# Side-chain replacements in a minibinder against a clostridial iron-only hydrogenase system regulator

The starting design was an 81-residue minibinder that laid its first strand alongside a strand of the target, an iron-only hydrogenase system regulator from Clostridia. All structures and outcomes here were computed, not measured in a laboratory.

Target sequence: MAKYNVMSVLTNKRVQNVNLMQNVLTESGCIIKTRLGIHDASEDNCSNEGLIILHLTGSDDEIERLESKLNEIPGVKAKNILLSSEDA

Starting binder: QNFKVTEAWFYLVDQLMKQPGVKRFLLIFIERQVPNPKSNRPAFDAVFYLILTTKKGTFVKRWPAEELTLDKAKDFVKEHQ

This is the structural model for those sequences.
């Protein structure tokens, strides 16, 4: 049976907010098993947004703290989802 | 410029969109925690993929994070402009 905490983080690319977000993620590095970053940009669609997906392994408290810290950053939205291969 | 994956990927995106001839690109990075026997802090393996669209088509290049520089990414763009 596998359980996965997967956090989606949407951010814009304003320089100050990116630095704040990276600092929070670095501080929480121990609970981040995998980070996937996606940035899709085009001349016709000026998207200043980046998407980060985090596979987390920490305690519920650690995950909630990370989510709260990220959501305190202007232009950043974070939401964790717990998924299981079997019902718990 | 040299950069760390977790700290600089938006900077890389910003700089590459300024290059002539770029219609679209998709920057993907994948970073995995690995054991670090020398420290209590985790170490990470990371890789970048750049999927570039220009008038010539769509092209893909992969770098381990320690090998990617802004100049190498710009050279890839210039090659396909």

Binder residues 23 to 33 paired through backbone hydrogen bonds with the target stretch from Lys33 to Glu43. The binder's first helix lay beside them, with Trp9, Phe10 and Val13 around target His39. Salt bridges joined binder Asp14, Arg24 and Glu31 to target Lys13, Asp40 and Arg35, respectively.

## Candidate 1: L27A

Binder Leu27 paired with target His39 through its backbone. The L27A change was predicted to be neutral for binding, so the starting design remained the running best. Alanine kept the hydrogen bond, suggesting that leucine's extra bulk contributed little.

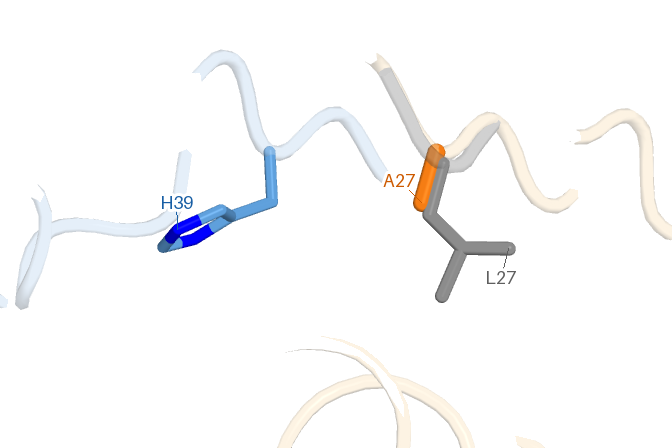
L27A beside target His39, with the old side chain in gray, the new one in orange and the target in blue. Dashes in these pictures mark polar contacts in a single prediction; the text counts only contacts that most of the models share.

## Candidate 2: M17Q+F29H

Binder Met17 reached from the helix to target Ala41 and Ser42, while strand residue Phe29 lay against target Arg35 and Gly37. The computed verdict on this variant was inconsequential, and it was set aside. Gln17 only grazed the target, and His29 kept just the backbone bond to Gly37. Preserved strand pairing may have made the lost packing tolerable.

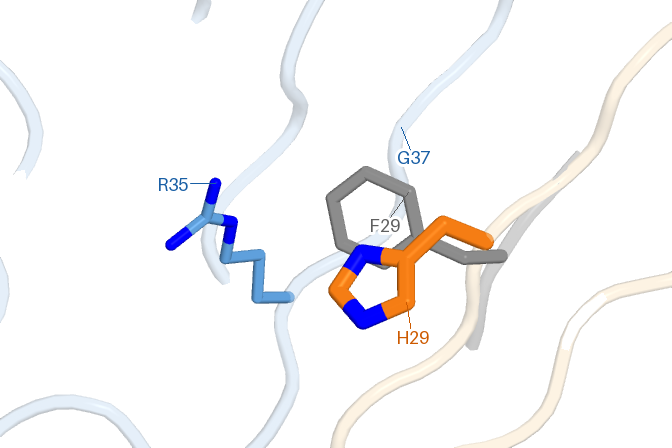
F29H with target Arg35 and Gly37.

## Candidate 3: V22N+F29N

Binder loop residue Val22 brushed target Glu43, and Phe29 covered target Arg35 and Gly37. When introduced together, these replacements had no appreciable effect on predicted binding and were not kept. Asn22 made no lasting contact, while Asn29 held the backbone bond. The salt bridge from binder Arg24 to target Asp40 also disappeared, apparently at little cost here.

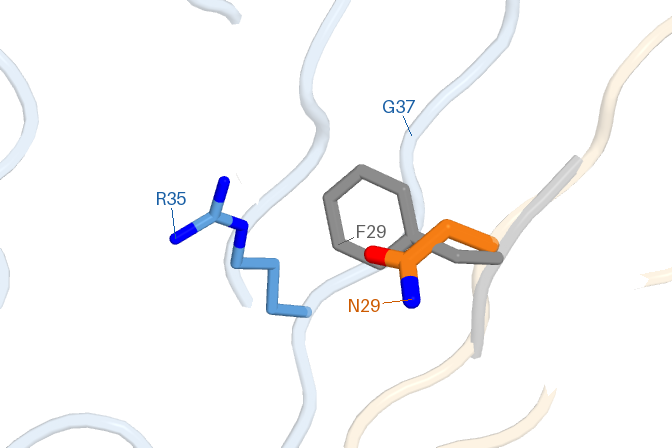
F29N next to target Arg35 and Gly37.

## Candidate 4: F10L+Q33W

Binder Phe10 nestled among target Thr11, Asn12, Lys13, Val18, His39 and Gly50. On the binder strand, Gln33 hydrogen-bonded to the backbone of target Gly29, Ile32 and Lys33. The F10L+Q33W change hurt modelled binding.

Leu10 reached only Val18, and Trp33 retained only the backbone pairing with Lys33. Either the missing aromatic ring or the missing glutamine amide could have been responsible.

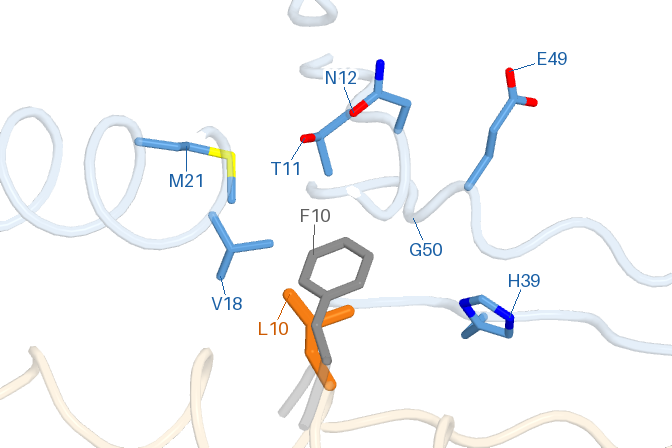
F10L among target residues including Thr11, Asn12, Val18 and His39.

## Candidate 5: F25V

Binder Phe25 met the target through a backbone hydrogen bond to Ala41. The prediction for this variant came back beneficial, making it the running best.

Val25 kept that bond. In the binder helix, Thr6 gained contact with target Val18 and Phe10 left target Thr11. Valine is beta-branched and favors strands, so it may have steadied the pairing, although the contacts alone did not explain the gain.

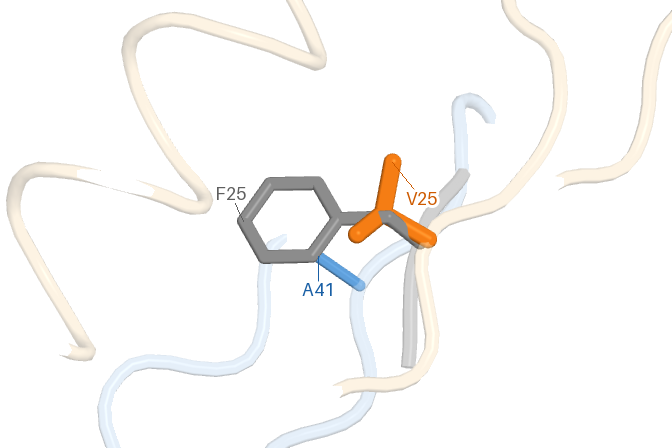
F25V opposite target Ala41.

## Candidate 6: L26E

Binder strand residue Leu26 rested against target Asp40. Introduced into the running best, L26E impaired predicted binding. Glu26 touched both Ile38 and Asp40 on the target, but placing one carboxylate near another probably cost more than the added contact returned.

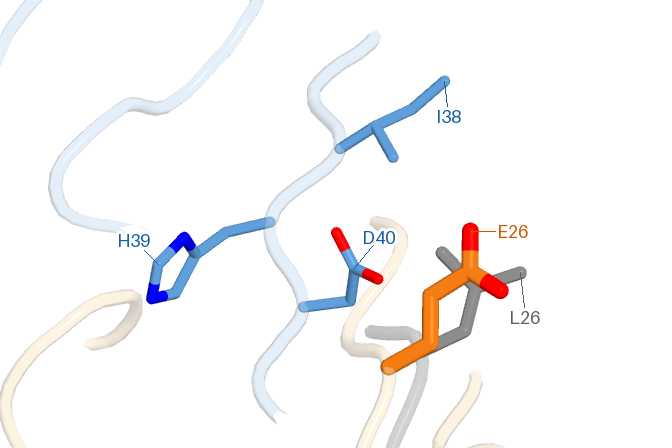
L26E with target Ile38, His39 and Asp40.

## Candidate 7: T6E+K23R

Binder helix residue Thr6 touched target Val18 and Met21 and hydrogen-bonded to Gln22. Binder Lys23 paired with and leaned on target Glu43. The T6E+K23R change helped computed binding and joined F25V in the running best.

Glu6 lay against target Met21, Arg35 and Ile52 and formed a salt bridge with Arg35, while Arg23 reproduced lysine's contacts. The new charge pair was a plausible cause, but neither replacement was tried alone.

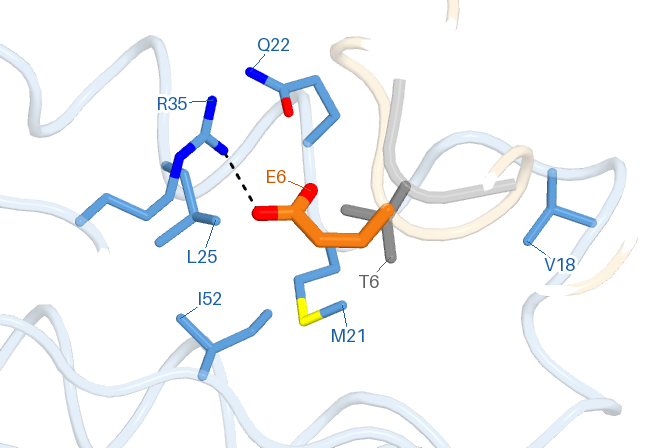
T6E among target residues including Met21, Gln22, Arg35 and Ile52.

## Candidate 8: R24M+F29L

Binder Arg24 formed a salt bridge with target Asp40 and touched Ser42, while binder Phe29 leaned on target Arg35. The modelled verdict was strongly detrimental.

Met24 kept the Ser42 contact without the salt bridge, and Leu29 still reached Arg35. Removing a positive charge beside Asp40 may have mattered. However, candidate 3 had lost that bridge without penalty, so the bridge alone was an incomplete explanation, and Leu29 may have contributed.

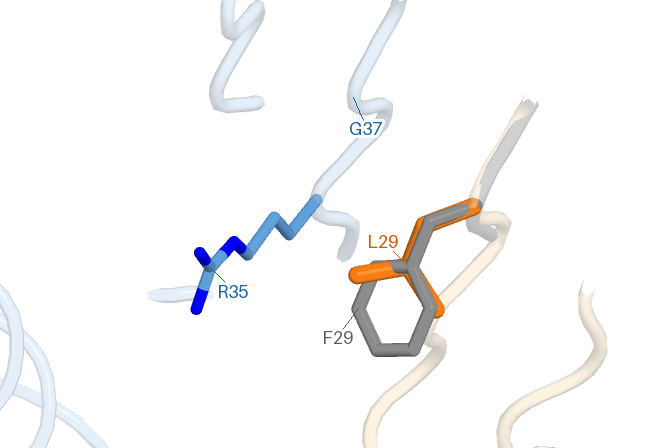
F29L beside target Arg35 and Gly37.

## Candidate 9: L27Q+F29S

Binder Leu27 and Phe29 paired with target His39 and Gly37, with the phenyl ring against target Arg35. Once introduced, L27Q+F29S weakened predicted binding.

Both backbone bonds survived, and Ser29 added a hydrogen bond to the Gly37 backbone but no longer covered Arg35. Each position had tolerated a loss of bulk before, so the cost may have come from making both polar together, or from the altered background.

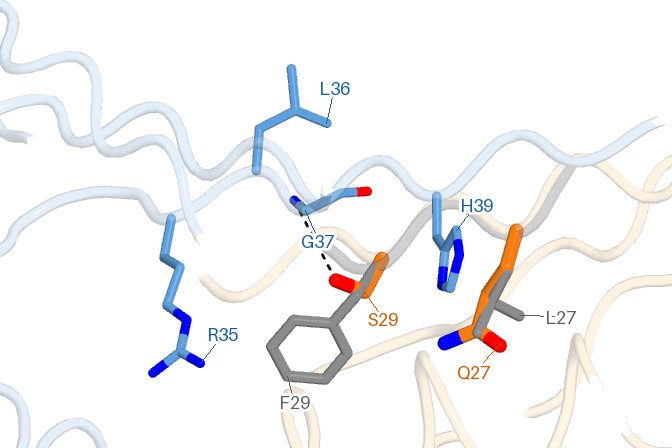
F29S and L27Q along target Arg35, Leu36, Gly37 and His39.

## Candidate 10: L27V+E31D

Binder Leu27 paired with target His39, and Glu31 engaged target Arg35 through backbone pairing, packing and a salt bridge. The L27V+E31D change severely hurt computed binding.

The backbone bonds and salt bridge persisted, but Asp31 no longer packed against Arg35, and binder Gln33 lost its bond to target Cys30. The shorter acid may have strained this end of the strand, though these modest changes did not account well for so large a drop, and Val27 could not be excluded.

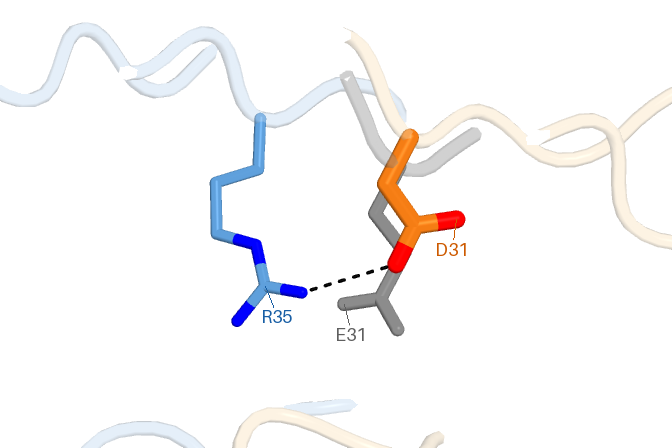
E31D facing target Arg35.

## Candidate 11: F10I+D14P

Binder Phe10 now sat among target Asn12, Lys13, His39, Asn48 and Glu49, and binder Asp14 formed a salt bridge with Lys13. This variant was predicted to be detrimental.

Ile10 shifted to target Val15 and Val18, and Pro14 only skimmed Lys13. Proline removed the charge and, lacking a backbone NH, probably disturbed the helix. As in candidate 4, an aliphatic residue at position 10 did not reproduce the ring's contacts.

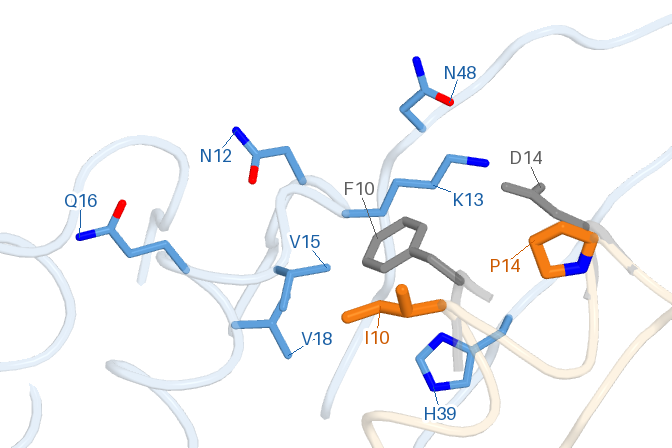
F10I and D14P near target residues including Lys13, Val15, Val18 and His39.

## Candidate 12: K4D

Binder loop residue Lys4 made only glancing contact with target Gln22 and Arg35. When placed in this binder, K4D impaired modelled binding. Asp4 hardly reached Arg35, and binder Phe10 traded target Asn48 for Gly50. The contacts offered no clear explanation, though another acid close to binder Glu6 and Glu7 may have been unfavorable.

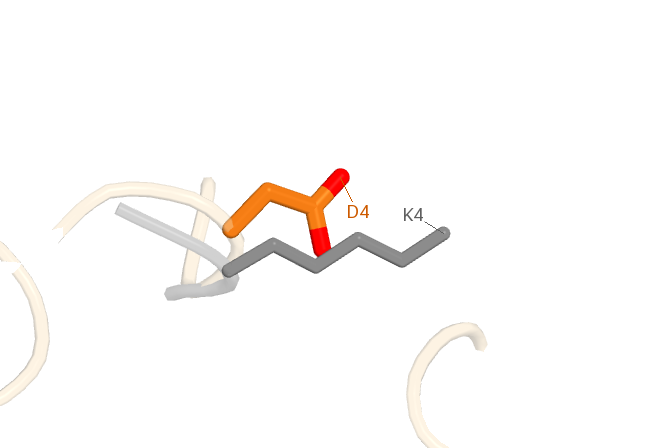
K4D, with no target residue near enough to be drawn.

## Candidate 13: M17Y+F29L

Binder Met17 rested on target Ala41 and Ser42, and Phe29 on target Arg35. The M17Y+F29L change was predicted to hurt binding.

Tyr17 kept methionine's contacts and hydrogen-bonded to the backbone of target Glu43, but binder Arg23 lost its pairing there. Leu29 lost contact with Arg35. Tyrosine may have crowded the strand's end, although F29L had also appeared in the unfavorable candidate 8.

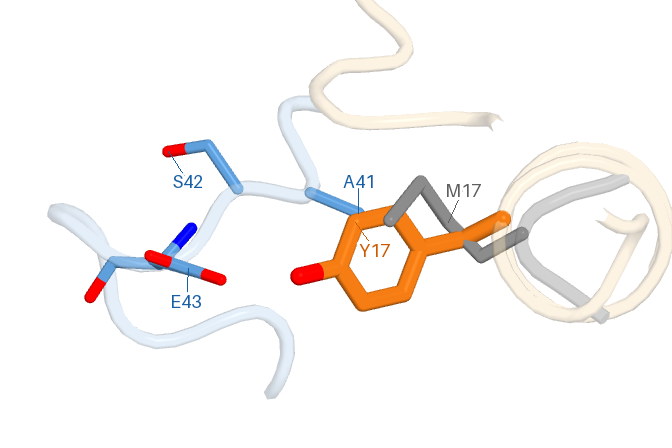
M17Y with target Ala41, Ser42 and Glu43.

## Candidate 14: W9Q+R32V

Binder helix residue Trp9 by now lay against only target Gly37, and strand residue Arg32 grazed target Lys33 and Thr34. The computed verdict was beneficial, and both replacements entered the running best.

Gln9 packed against and hydrogen-bonded to target His39, which also gained a bond from binder Glu6. Target Arg35 gained a backbone hydrogen bond with binder Lys4 but lost its salt bridge and packing with binder Glu31. Val32 remained peripheral. A smaller polar residue may have suited the histidine, and valine may have supported the strand, but their contributions were not separated.

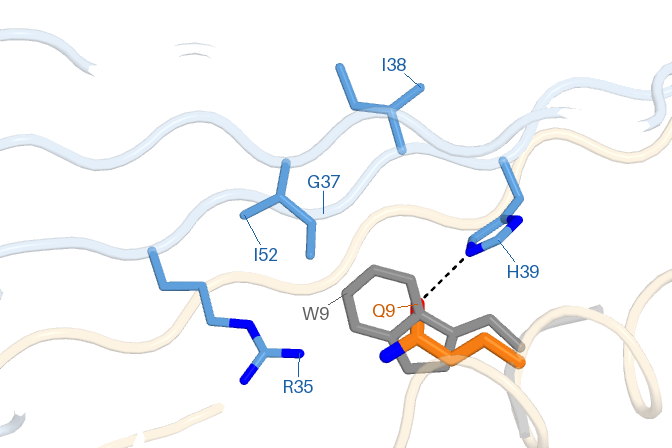
W9Q among target Arg35, Gly37, Ile38, His39 and Ile52.

## Candidate 15: E7R+L27K

Binder helix residue Glu7 touched target Val18, while Leu27 paired with target His39. When added to the running best, E7R+L27K reduced predicted binding.

Arg7 hydrogen-bonded to target Asn19, and Lys27 lay against His39. Meanwhile, binder Glu6 lost its hold on target Thr11, and binder Lys4 its bond to target Arg35. The new contacts may have come at the expense of the helix's seating.

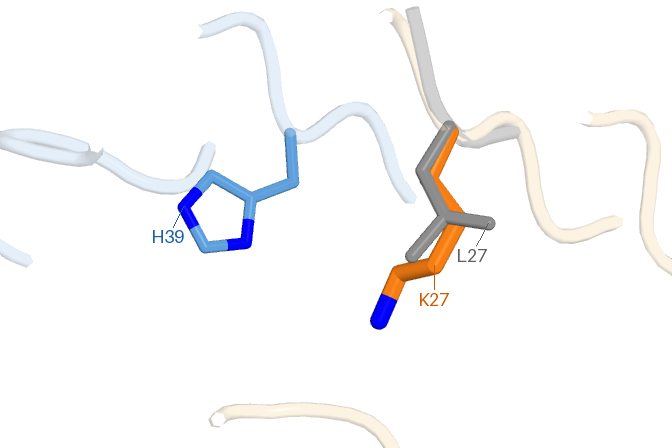
L27K beside target His39.

## Candidate 16: V32L

Binder Val32 sat just within reach of target Lys33 and Thr34. The V32L change was neutral for modelled binding, so valine stayed. Leucine made firmer contact with Thr34, but that apparently added little.

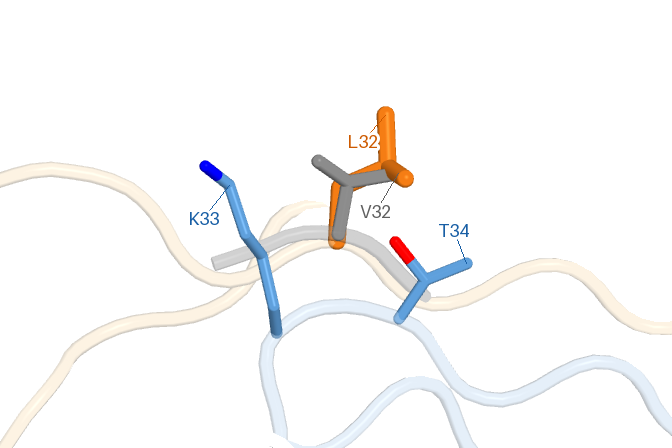
V32L with target Lys33 and Thr34.

## Candidate 17: V5T+K61R

Binder loop residue Val5 touched target Gln22, whereas Lys61, on the binder's third strand, had no stable target contact. The variant was predicted to be inconsequential and was not carried forward. Thr5 kept the Gln22 contact and Arg61 stayed off the interface, consistent with replacements that preserved shape and charge, respectively.

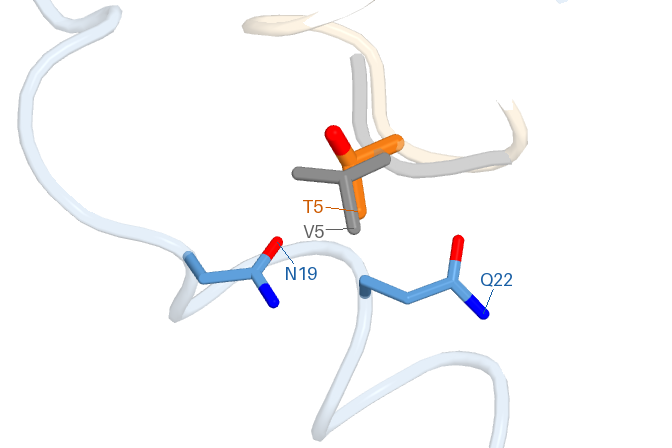
V5T near target Asn19 and Gln22.

## The overall best and what this target wants

Candidate 14, carrying T6E+W9Q+K23R+F25V+R32V, was the overall best. It was predicted to bind far better than the starting design, with a confidently modelled interface.

Final binder: QNFKVEEAQFYLVDQLMKQPGVRRVLLIFIEVQVPNPKSNRPAFDAVFYLILTTKKGTFVKRWPAEELTLDKAKDFVKEHQ

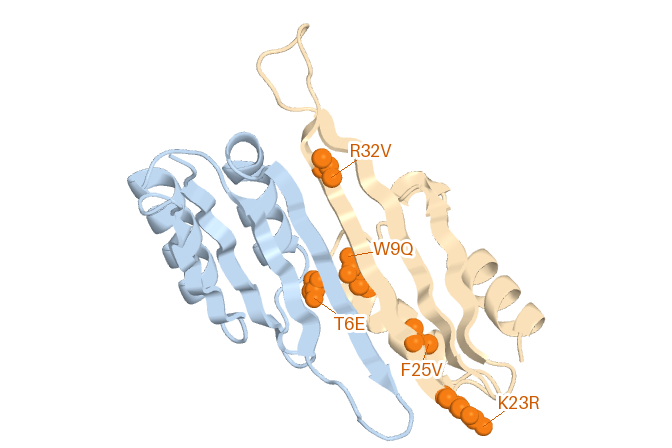
The whole final complex, with the target in pale blue, the binder in pale orange and side chains that differ from the start as orange spheres.

The predictions favored a binder strand paired along target Lys33 to Glu43. On that strand, the clearest preferences were valine over phenylalanine at 25 and leucine over glutamate at 26, next to target Asp40. Paired replacements gave less direct support for a positive Arg24, a full-length Glu31 and a Gln33 amide able to reach the target backbone. Binder positions 27 and 29 tolerated some changes, but no variant that replaced Leu27 or Phe29 improved the prediction.

On the binder helix, the favored arrangement placed polar Glu6 and Gln9 at target His39, aromatic Phe10 between His39 and the target's Asn12 and Lys13, acidic Asp14 beside Lys13, and flexible Met17 over target Ala41 and Ser42.

The predictions argued against acids at binder positions 4 and 26 and, less directly, against proline in the helix or an aliphatic residue at 10. An extra contact was not enough to justify a replacement, since several candidates gained hydrogen bonds while losing existing contacts and were predicted to bind less well.